# Mutating a minibinder against an Hpt domain-containing protein

The target is an Hpt domain-containing protein from Flavobacteriia.

Target sequence: MSDNIPQEKLYDLQIIHQMCRGNHDQVEKMVAVFIIEVSKTIGDIESALSEKDFSRIKNLAHKVKPTLNYFGTVSLEKEVIEVESLLSKDFNINELQSKIATISDISKKVVDQLKSHFNL

Starting binder sequence: SEELKKKAKKILNKIKEAIEKVESGEITDEDILRKIILDILDLVDKQPFSLQFQIKVIKGINKLVDKYVEKQGLPPEDSDSLFNSLLKRN

The predicted pose of the binder on its target:
């Protein structure tokens, strides 16, 4: 007997839907802003890494966490928290690069899922 | 930017003033409340405000609607439908 494994949803809009009282237009507006803002923030983290501006990476990671929580992007939020933790101690640059690559990959998947769901 | 911060503060003040007027009984007319909310949302839509600011605005509007429901003696279960009605654009 085989089970179908559903495609893992990388976001959860329950908080946003509750906040908007089920207003579809307002939810869609917030999703559109999230897509732009997260994509820009991750790009800025990648740029800061190339510049070895580690304090900027830590600042960007810290500032985006509430946004990721509101959109239920738990796996992305976990990786962002781990980057913050890594930067708070002696860190291996290769480990940091790998974690930022993971953040970039997950964020692209989140964005793709939201764009597909909302036809954006 | 300093200009965007000034506009954000103005929007938050409009929400605060609306809540105070509902609490005092100055605003009782649903059409007036609707106009205030739509004006706030139009102001938000005209500028590239951050997601965190837009969330703050929606939370403020939720507080405003909840206060209105309370002050008018409306059933609390009506607040979701009222919120949606008030935010509906024409």
């Amino acid at each position: 007997m085989s089970d179908n494994i559903p495609q893992e949803k990388l976001y959860d809009l329950q908080i946003i839907h509750q906040m908007c009282r089920g207003n579809h237009d307002q939810v869609e507006k917030m999703v559109a802003v999230f897509i732009i803002e997260v994509s820009k923030t991750i790009g800025d983290i990648e740029s800061a890494l190339s510049e070895k501006d580690f304090s900027r990476i830590k600042n960007l990671a810290h500032k985006v966490k509430p946004t990721l929580n509101y959109f239920g992007t738990v796996s992305l939020e976990k990786e962002v928290i781990e980057v913050e933790s890594l930067l708070s101690k002696d860190f291996n640059i290769n480990e940091l690069q790998s974690k930022i690559a993971t953040i970039s990959d997950i964020s692209k998947k989140v964005v793709d899922q939201l764009k597909s769901h909302f036809n954006l | 930017s300093e200009e965007l911060k000034k506009k954000a503060k103005k929007i938050l003040n409009k929400i605060k003033e609306a809540i105070e007027k509902v609490e005092s009984g100055e605003i009782t007319d649903e059409d007036i409340l609707r106009k205030i909310i739509l004006d706030i949302l139009d102001l938000v839509d005209k500028q590239p405000f951050s997601l965190q600011f837009q969330i703050k605005v929606i939370k403020g509007i939720n507080k405003l609607v909840d206060k209105y429901v309370e002050k008018q003696g409306l059933p609390p279960e009506d607040s979701d439908s009222l919120f949606n009605s008030l935010l509906k654009r024409n």

All structures here are predicted, and every binding outcome is computed from them rather than measured.

## Design 1: F49W + K59R

Problem: How does F49W + K59R, in a binder loop and helix 3, compare with the start?

Solution: It scores about the same. Either aromatic at binder position 49 only grazes target V33. R59 gives up lysine's hydrogen bond to target Y70 and just brushes target M19, suggesting that this bond is dispensable. Neither mutation is kept.

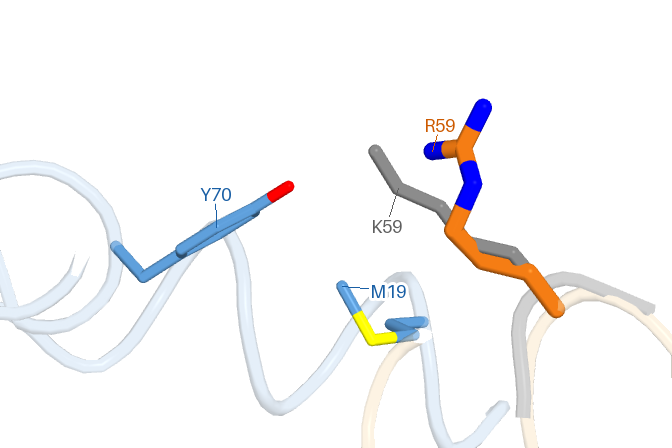
K59R beside target M19 and Y70, with the old side chain gray, the new one orange and target residues blue. Throughout, dashed lines are the polar contacts of just the one model drawn; the text goes by what most predictions agree on, which may be fewer bonds.

## Design 2: N84H

Problem: What does N84H do in binder helix 4?

Solution: Computed binding goes down. N84 hydrogen-bonds to target N23 and the backbone of target R21 and N23, whereas histidine merely rests against N23. Binder S79 also loses its bond to target R21. Asparagine's small amide probably fits this loop better than a ring does, and it stays.

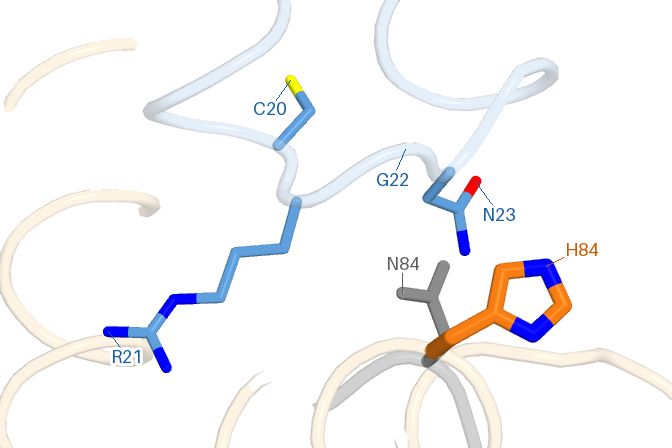
N84H with target C20, R21, G22 and N23.

## Design 3: S50V + N62W

Problem: How does S50V + N62W, in a binder loop and helix 3, fare?

Solution: It scores far below the start, and the binder cannot be placed reliably. S50 only skims target V33 and E37, while N62 hydrogen-bonds to target R21 and the backbone of target M19. A bulky tryptophan at that polar site is the likelier cause, though untested alone. Both mutations are dropped.

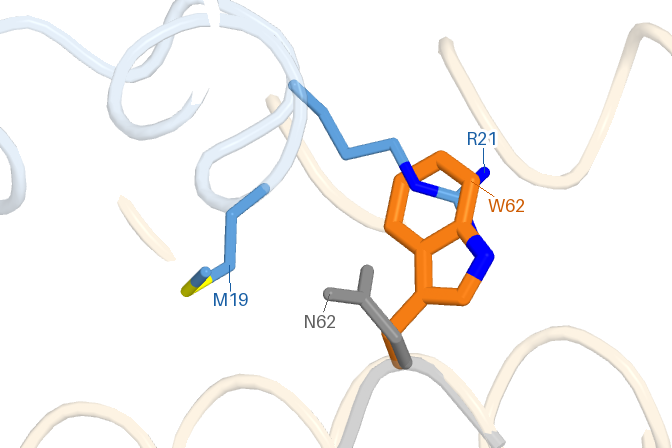
N62W laid onto the earlier design's pose, near target M19 and R21.

## Design 4: I55M

Problem: Does I55M in binder helix 3 change the prediction?

Solution: Computed binding holds roughly steady. Methionine, like isoleucine, lies against target M19, M30 and Y70, so this nonpolar patch appears to accept either shape. I55 stays.

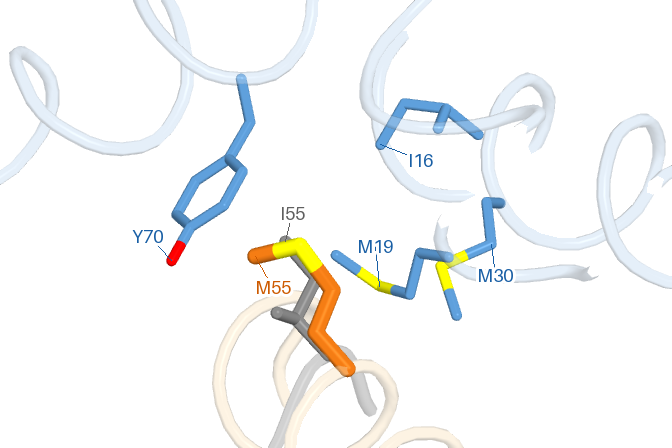
I55M among target I16, M19, M30 and Y70.

## Design 5: L41Y + L51Y

Problem: What follows from L41Y + L51Y in binder helices 2 and 3?

Solution: Computed binding falls sharply. Y41 presses on target Q26, which leucine hardly reached. L51 nestles among target M30, V33, F34, T67 and F71; Y51 adds target Y70 but loses F34. Burying a hydroxyl in this largely nonpolar pocket may be costly, although Y41 could also be responsible. Neither is kept.

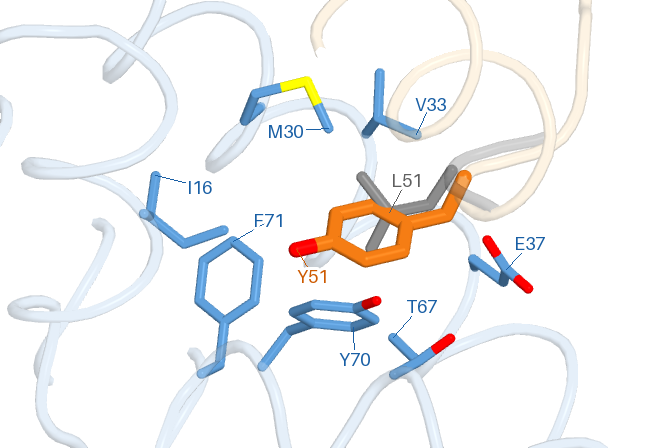
L51Y with target I16, M30, V33, E37, T67, Y70 and F71.

## Design 6: L51F

Problem: How does L51F in binder helix 3 fare?

Solution: This design scores above the start. Phenylalanine retains leucine's pocket contacts, including target F34, and the backbone hydrogen bond to target E37, while also reaching target Y70. Binder Q54 now meets target M30. A ring with no polar group plausibly suits this aromatic-lined pocket. L51F is carried forward as the best design so far.

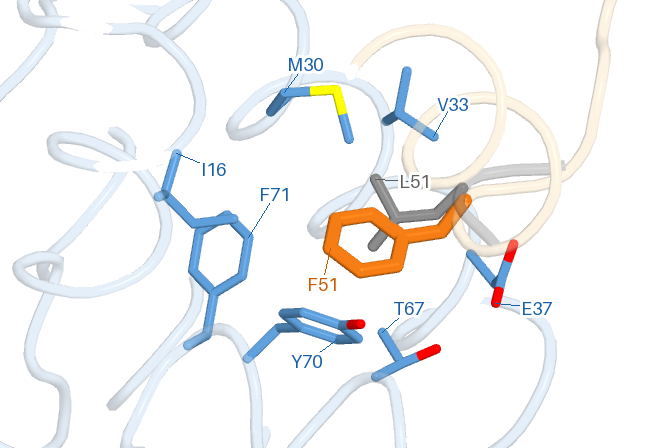
L51F amid target I16, M30, V33, E37, T67, Y70 and F71.

## Design 7: R34Q + Q52M

Problem: What happens with R34Q + Q52M in binder helices 2 and 3?

Solution: Computed binding goes up. Binder position 34 has no lasting target contact before or after. Position 52 trades a hydrogen bond to target T67 for nonpolar contact with target P66 and Y70. Methionine covering those rings is the more visible explanation, but the mutations are not separated. Both join L51F in the best design so far.

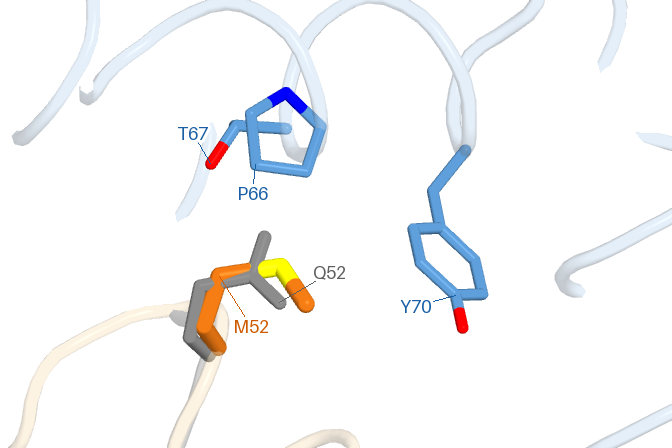
Q52M beside target P66, T67 and Y70.

## Design 8: K59E

Problem: How does the charge reversal K59E in binder helix 3 fare?

Solution: It scores level with the best design so far. Glutamate still leans on target M19 but loses the hydrogen bond to target Y70. As with arginine earlier, the bond seems optional, and charge appears to matter little here. K59 stays.

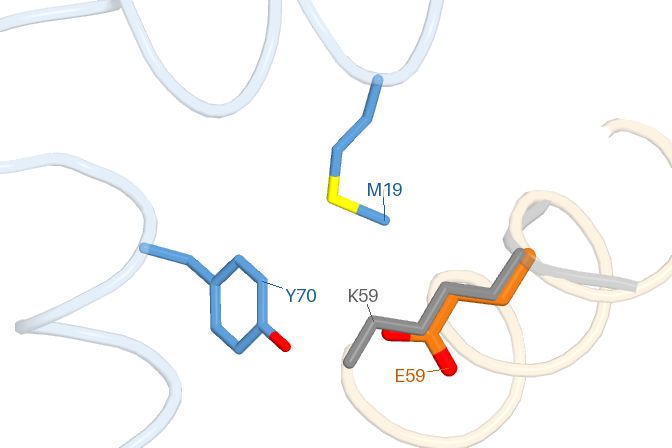
K59E near target M19 and Y70.

## Design 9: F51V

Problem: What does F51V do in binder helix 3?

Solution: Computed binding is essentially unchanged. Valine loses target M30 and Y70, retains target V33, F34, T67 and F71, and now lies against target E37 while keeping the backbone bond. Reaching Y70 is therefore an incomplete explanation for phenylalanine's earlier gain; the contacts do not show why valine does equally well. F51 stays.

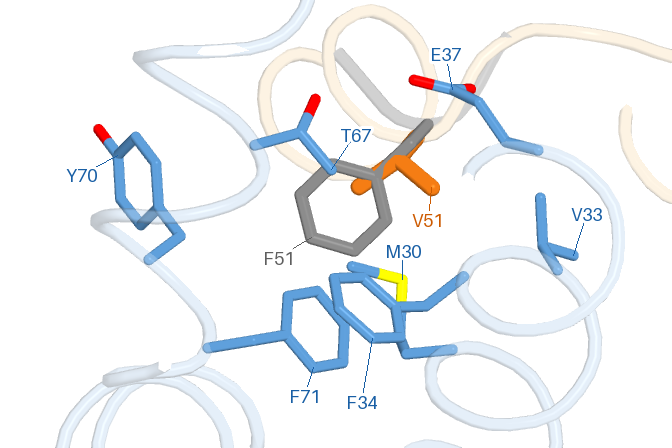
F51V with target M30, V33, F34, E37, T67, Y70 and F71.

## Design 10: Q54K + N62H

Problem: How does Q54K + N62H in binder helix 3 compare?

Solution: It lands far below the best design so far. K54 touches target M30 and V33 as glutamine did. H62 keeps the bond to target M19's backbone but loses the one to target R21. Binder D66's salt bridge to R21 disappears too, as do hydrogen bonds from binder S79 and N84. Disrupting this network is a plausible cause, though K54 may contribute. Neither is kept.

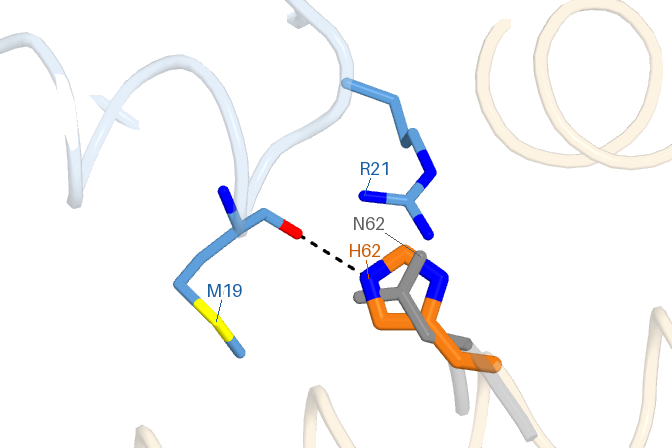
N62H beside target M19 and R21.

## Design 11: S79Q + N84I

Problem: What is the effect of S79Q + N84I in binder helix 4?

Solution: Computed binding drops. Q79 only grazes target R21, to which serine hydrogen-bonded. I84 touches target G22, but its nonpolar side chain cannot replace asparagine's bonds to target N23 and the R21 backbone. Either loss could explain the decline, and both mutations are discarded.

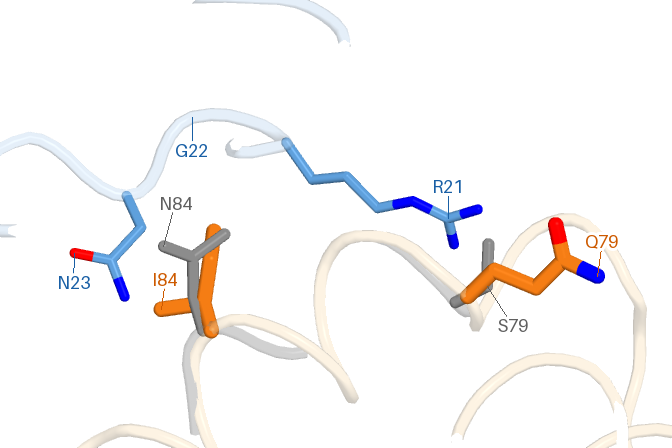
N84I and S79Q with target R21, G22 and N23.

## Design 12: F51W + Q54E

Problem: Where does F51W + Q54E in binder helix 3 leave the design?

Solution: It scores far below the best design so far. W51 keeps phenylalanine's contacts, reaches target I16 and hydrogen-bonds to target M30's backbone. E54 leaves M30 and forms a salt bridge with target K29. These added contacts do not explain the fall; crowding the pocket or placing a charge beside it might. Neither is kept.

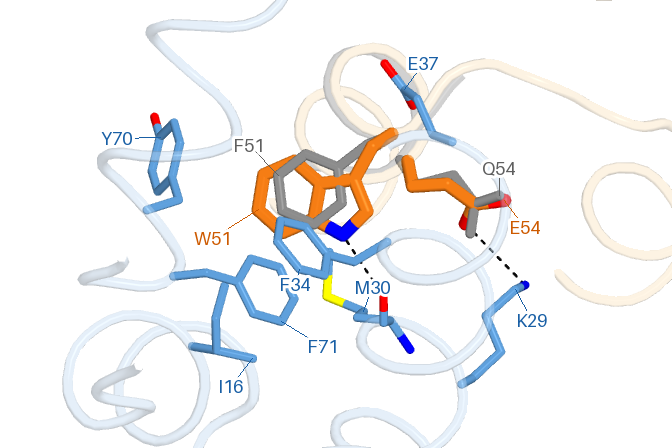
F51W and Q54E with target I16, K29, M30, F34, E37, Y70 and F71.

## Design 13: D80E + F83R

Problem: How does D80E + F83R in binder helix 4 fare?

Solution: Computed binding hardly moves. E80 still touches target R21 but loses aspartate's salt bridge, and binder N62 loses its bond to R21. Like phenylalanine, R83 lies against target C20 and R21. It adds hydrogen bonds to target Q26 and the C20 backbone, but brings positive charge near R21. Gains and losses may cancel. D80 and F83 stay.

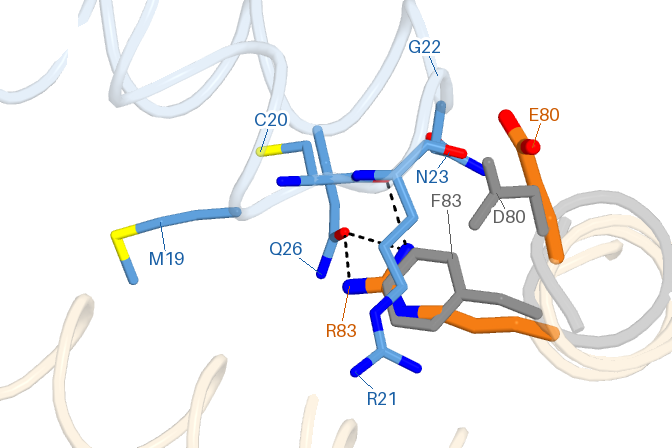
F83R and D80E with target M19, C20, R21, G22, N23 and Q26.

## Design 14: M52W + L87Q

Problem: What comes of M52W + L87Q in binder helices 3 and 4?

Solution: Computed binding goes down steeply. W52 keeps methionine's contacts with target P66 and Y70 and adds a hydrogen bond to target T67. Binder position 87 only skims target N23 and Q26 with either side chain, while binder K59 slips off target M19. These small changes leave the drop unexplained. Both mutations are dropped.

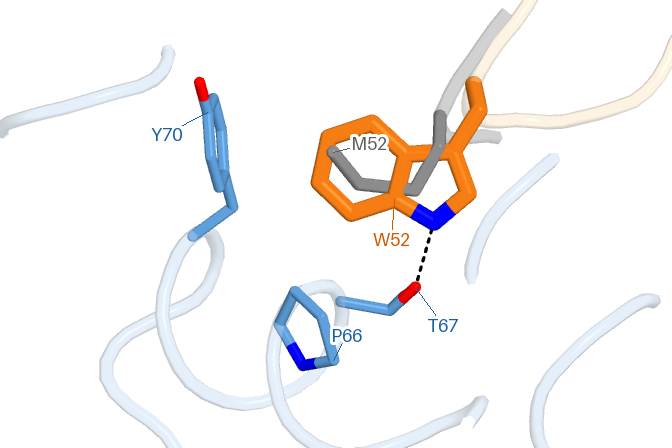
M52W beside target P66, T67 and Y70.

## Design 15: M52W + D66S

Problem: How does M52W + D66S in binder helix 3 compare?

Solution: This pair scores far below the best design so far. W52 again touches target P66 and Y70 and bonds to target T67, while binder F51 shifts from target F34 toward I16. S66 replaces a salt bridge to target R21 with a hydrogen bond. Tryptophan is common to this design and the previous one, so its bulk is suspect, though it is never tried alone. Neither is kept.

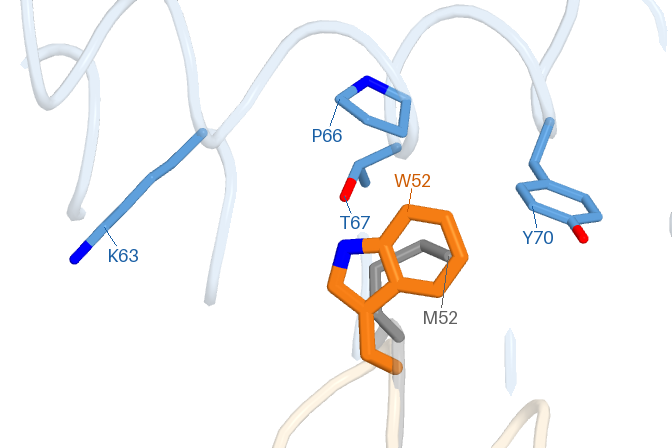
M52W with target K63, P66, T67 and Y70.

## Design 16: F51K

Problem: What does F51K do in binder helix 3?

Solution: Computed binding plunges. Lysine hydrogen-bonds to target M30's backbone but loses target F34 and Y70, and binder Q54 and I55 both lose M30. Since the smaller valine is tolerated, the likely cost is burying a charge among nonpolar side chains. F51 stays.

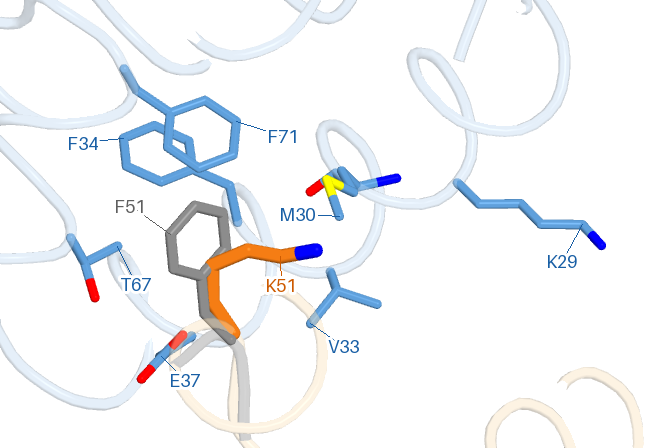
F51K with target K29, M30, V33, F34, E37, T67 and F71.

## Design 17: N62F + F83R

Problem: How does N62F + F83R in binder helices 3 and 4 fare?

Solution: It scores far below the best design so far, with no dependable binding position predicted. Phenylalanine's side chain cannot make N62's hydrogen bonds to target M19 and R21. Replacing F83, which lies against target C20 and R21, was tolerated alongside D80E, so suspicion falls mainly on N62F. Both are discarded.

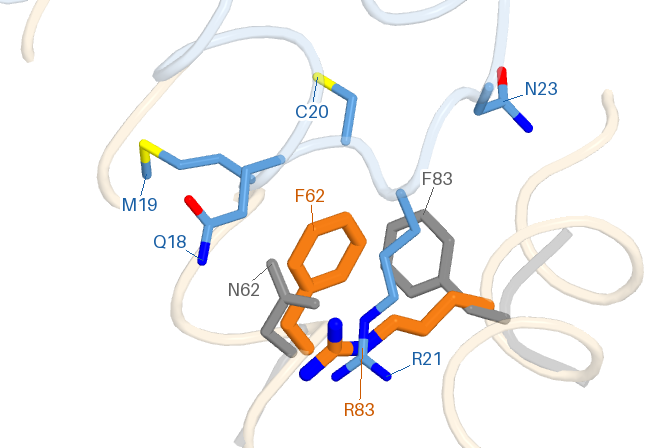
N62F and F83R laid onto the earlier design's pose, with target Q18, M19, C20, R21 and N23.

## Design 18: Q54K + N84Y

Problem: What results from Q54K + N84Y in binder helices 3 and 4?

Solution: Computed binding goes far down. K54 preserves glutamine's contacts with target M30 and V33. Y84 touches target N23 without asparagine's hydrogen bonds, and binder S79 lets go of target R21. This resembles N84H, but Q54K also appeared in an earlier large drop and may share responsibility. Neither is kept.

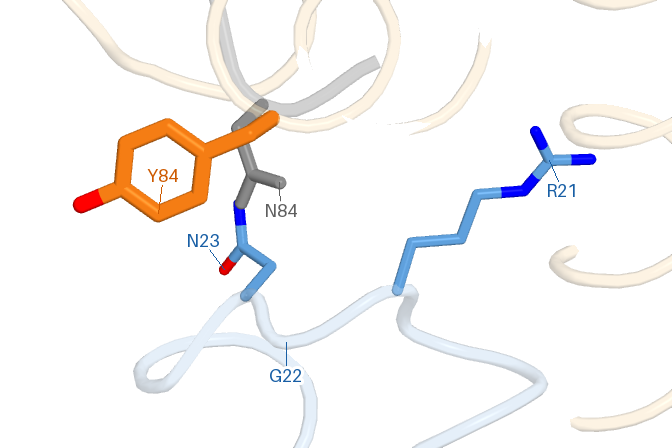
N84Y beside target R21, G22 and N23.

## The resulting binder

The best design overall is design 7, carrying R34Q + L51F + Q52M. It scores far above the start, and its interface is predicted with confidence.

Final sequence: SEELKKKAKKILNKIKEAIEKVESGEITDEDILQKIILDILDLVDKQPFSFMFQIKVIKGINKLVDKYVEKQGLPPEDSDSLFNSLLKRN

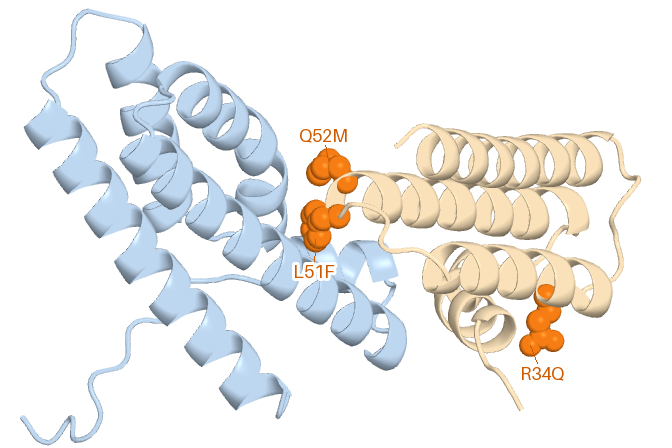
The whole final complex, with the target pale blue, the binder pale orange and side chains that differ from the start as orange spheres.

## What this target wants from a binder

The predictions favor nonpolar side chains on binder helix 3. Position 51 fills the pocket around target V33, F34, T67 and F71, where phenylalanine improves on leucine and valine later matches phenylalanine. Methionine at 52, introduced with R34Q, covers target P66 and Y70. Isoleucine or methionine at 55 covers target M19, M30 and Y70, with binder Q54 and I58 alongside.

Around the target's R21–N23 loop, the predictions favor compact polar side chains: binder N62 and N84 for hydrogen bonds, supported by D66, S79 and D80. Binder F83 lies against target C20 and R21, though arginine is tolerated there with D80E. Binder D45 forms a salt bridge with target K29 but is never varied, and position 59 accepts either charge.

The clearest mutations to avoid are lysine at binder position 51 and histidine at 84, each of which lowers computed binding alone. Paired mutations also caution against rings at 62, tyrosine or tryptophan at 51, tryptophan at 52, charge at 54 and other replacements of N84. Extra contacts alone do not ensure better predicted binding.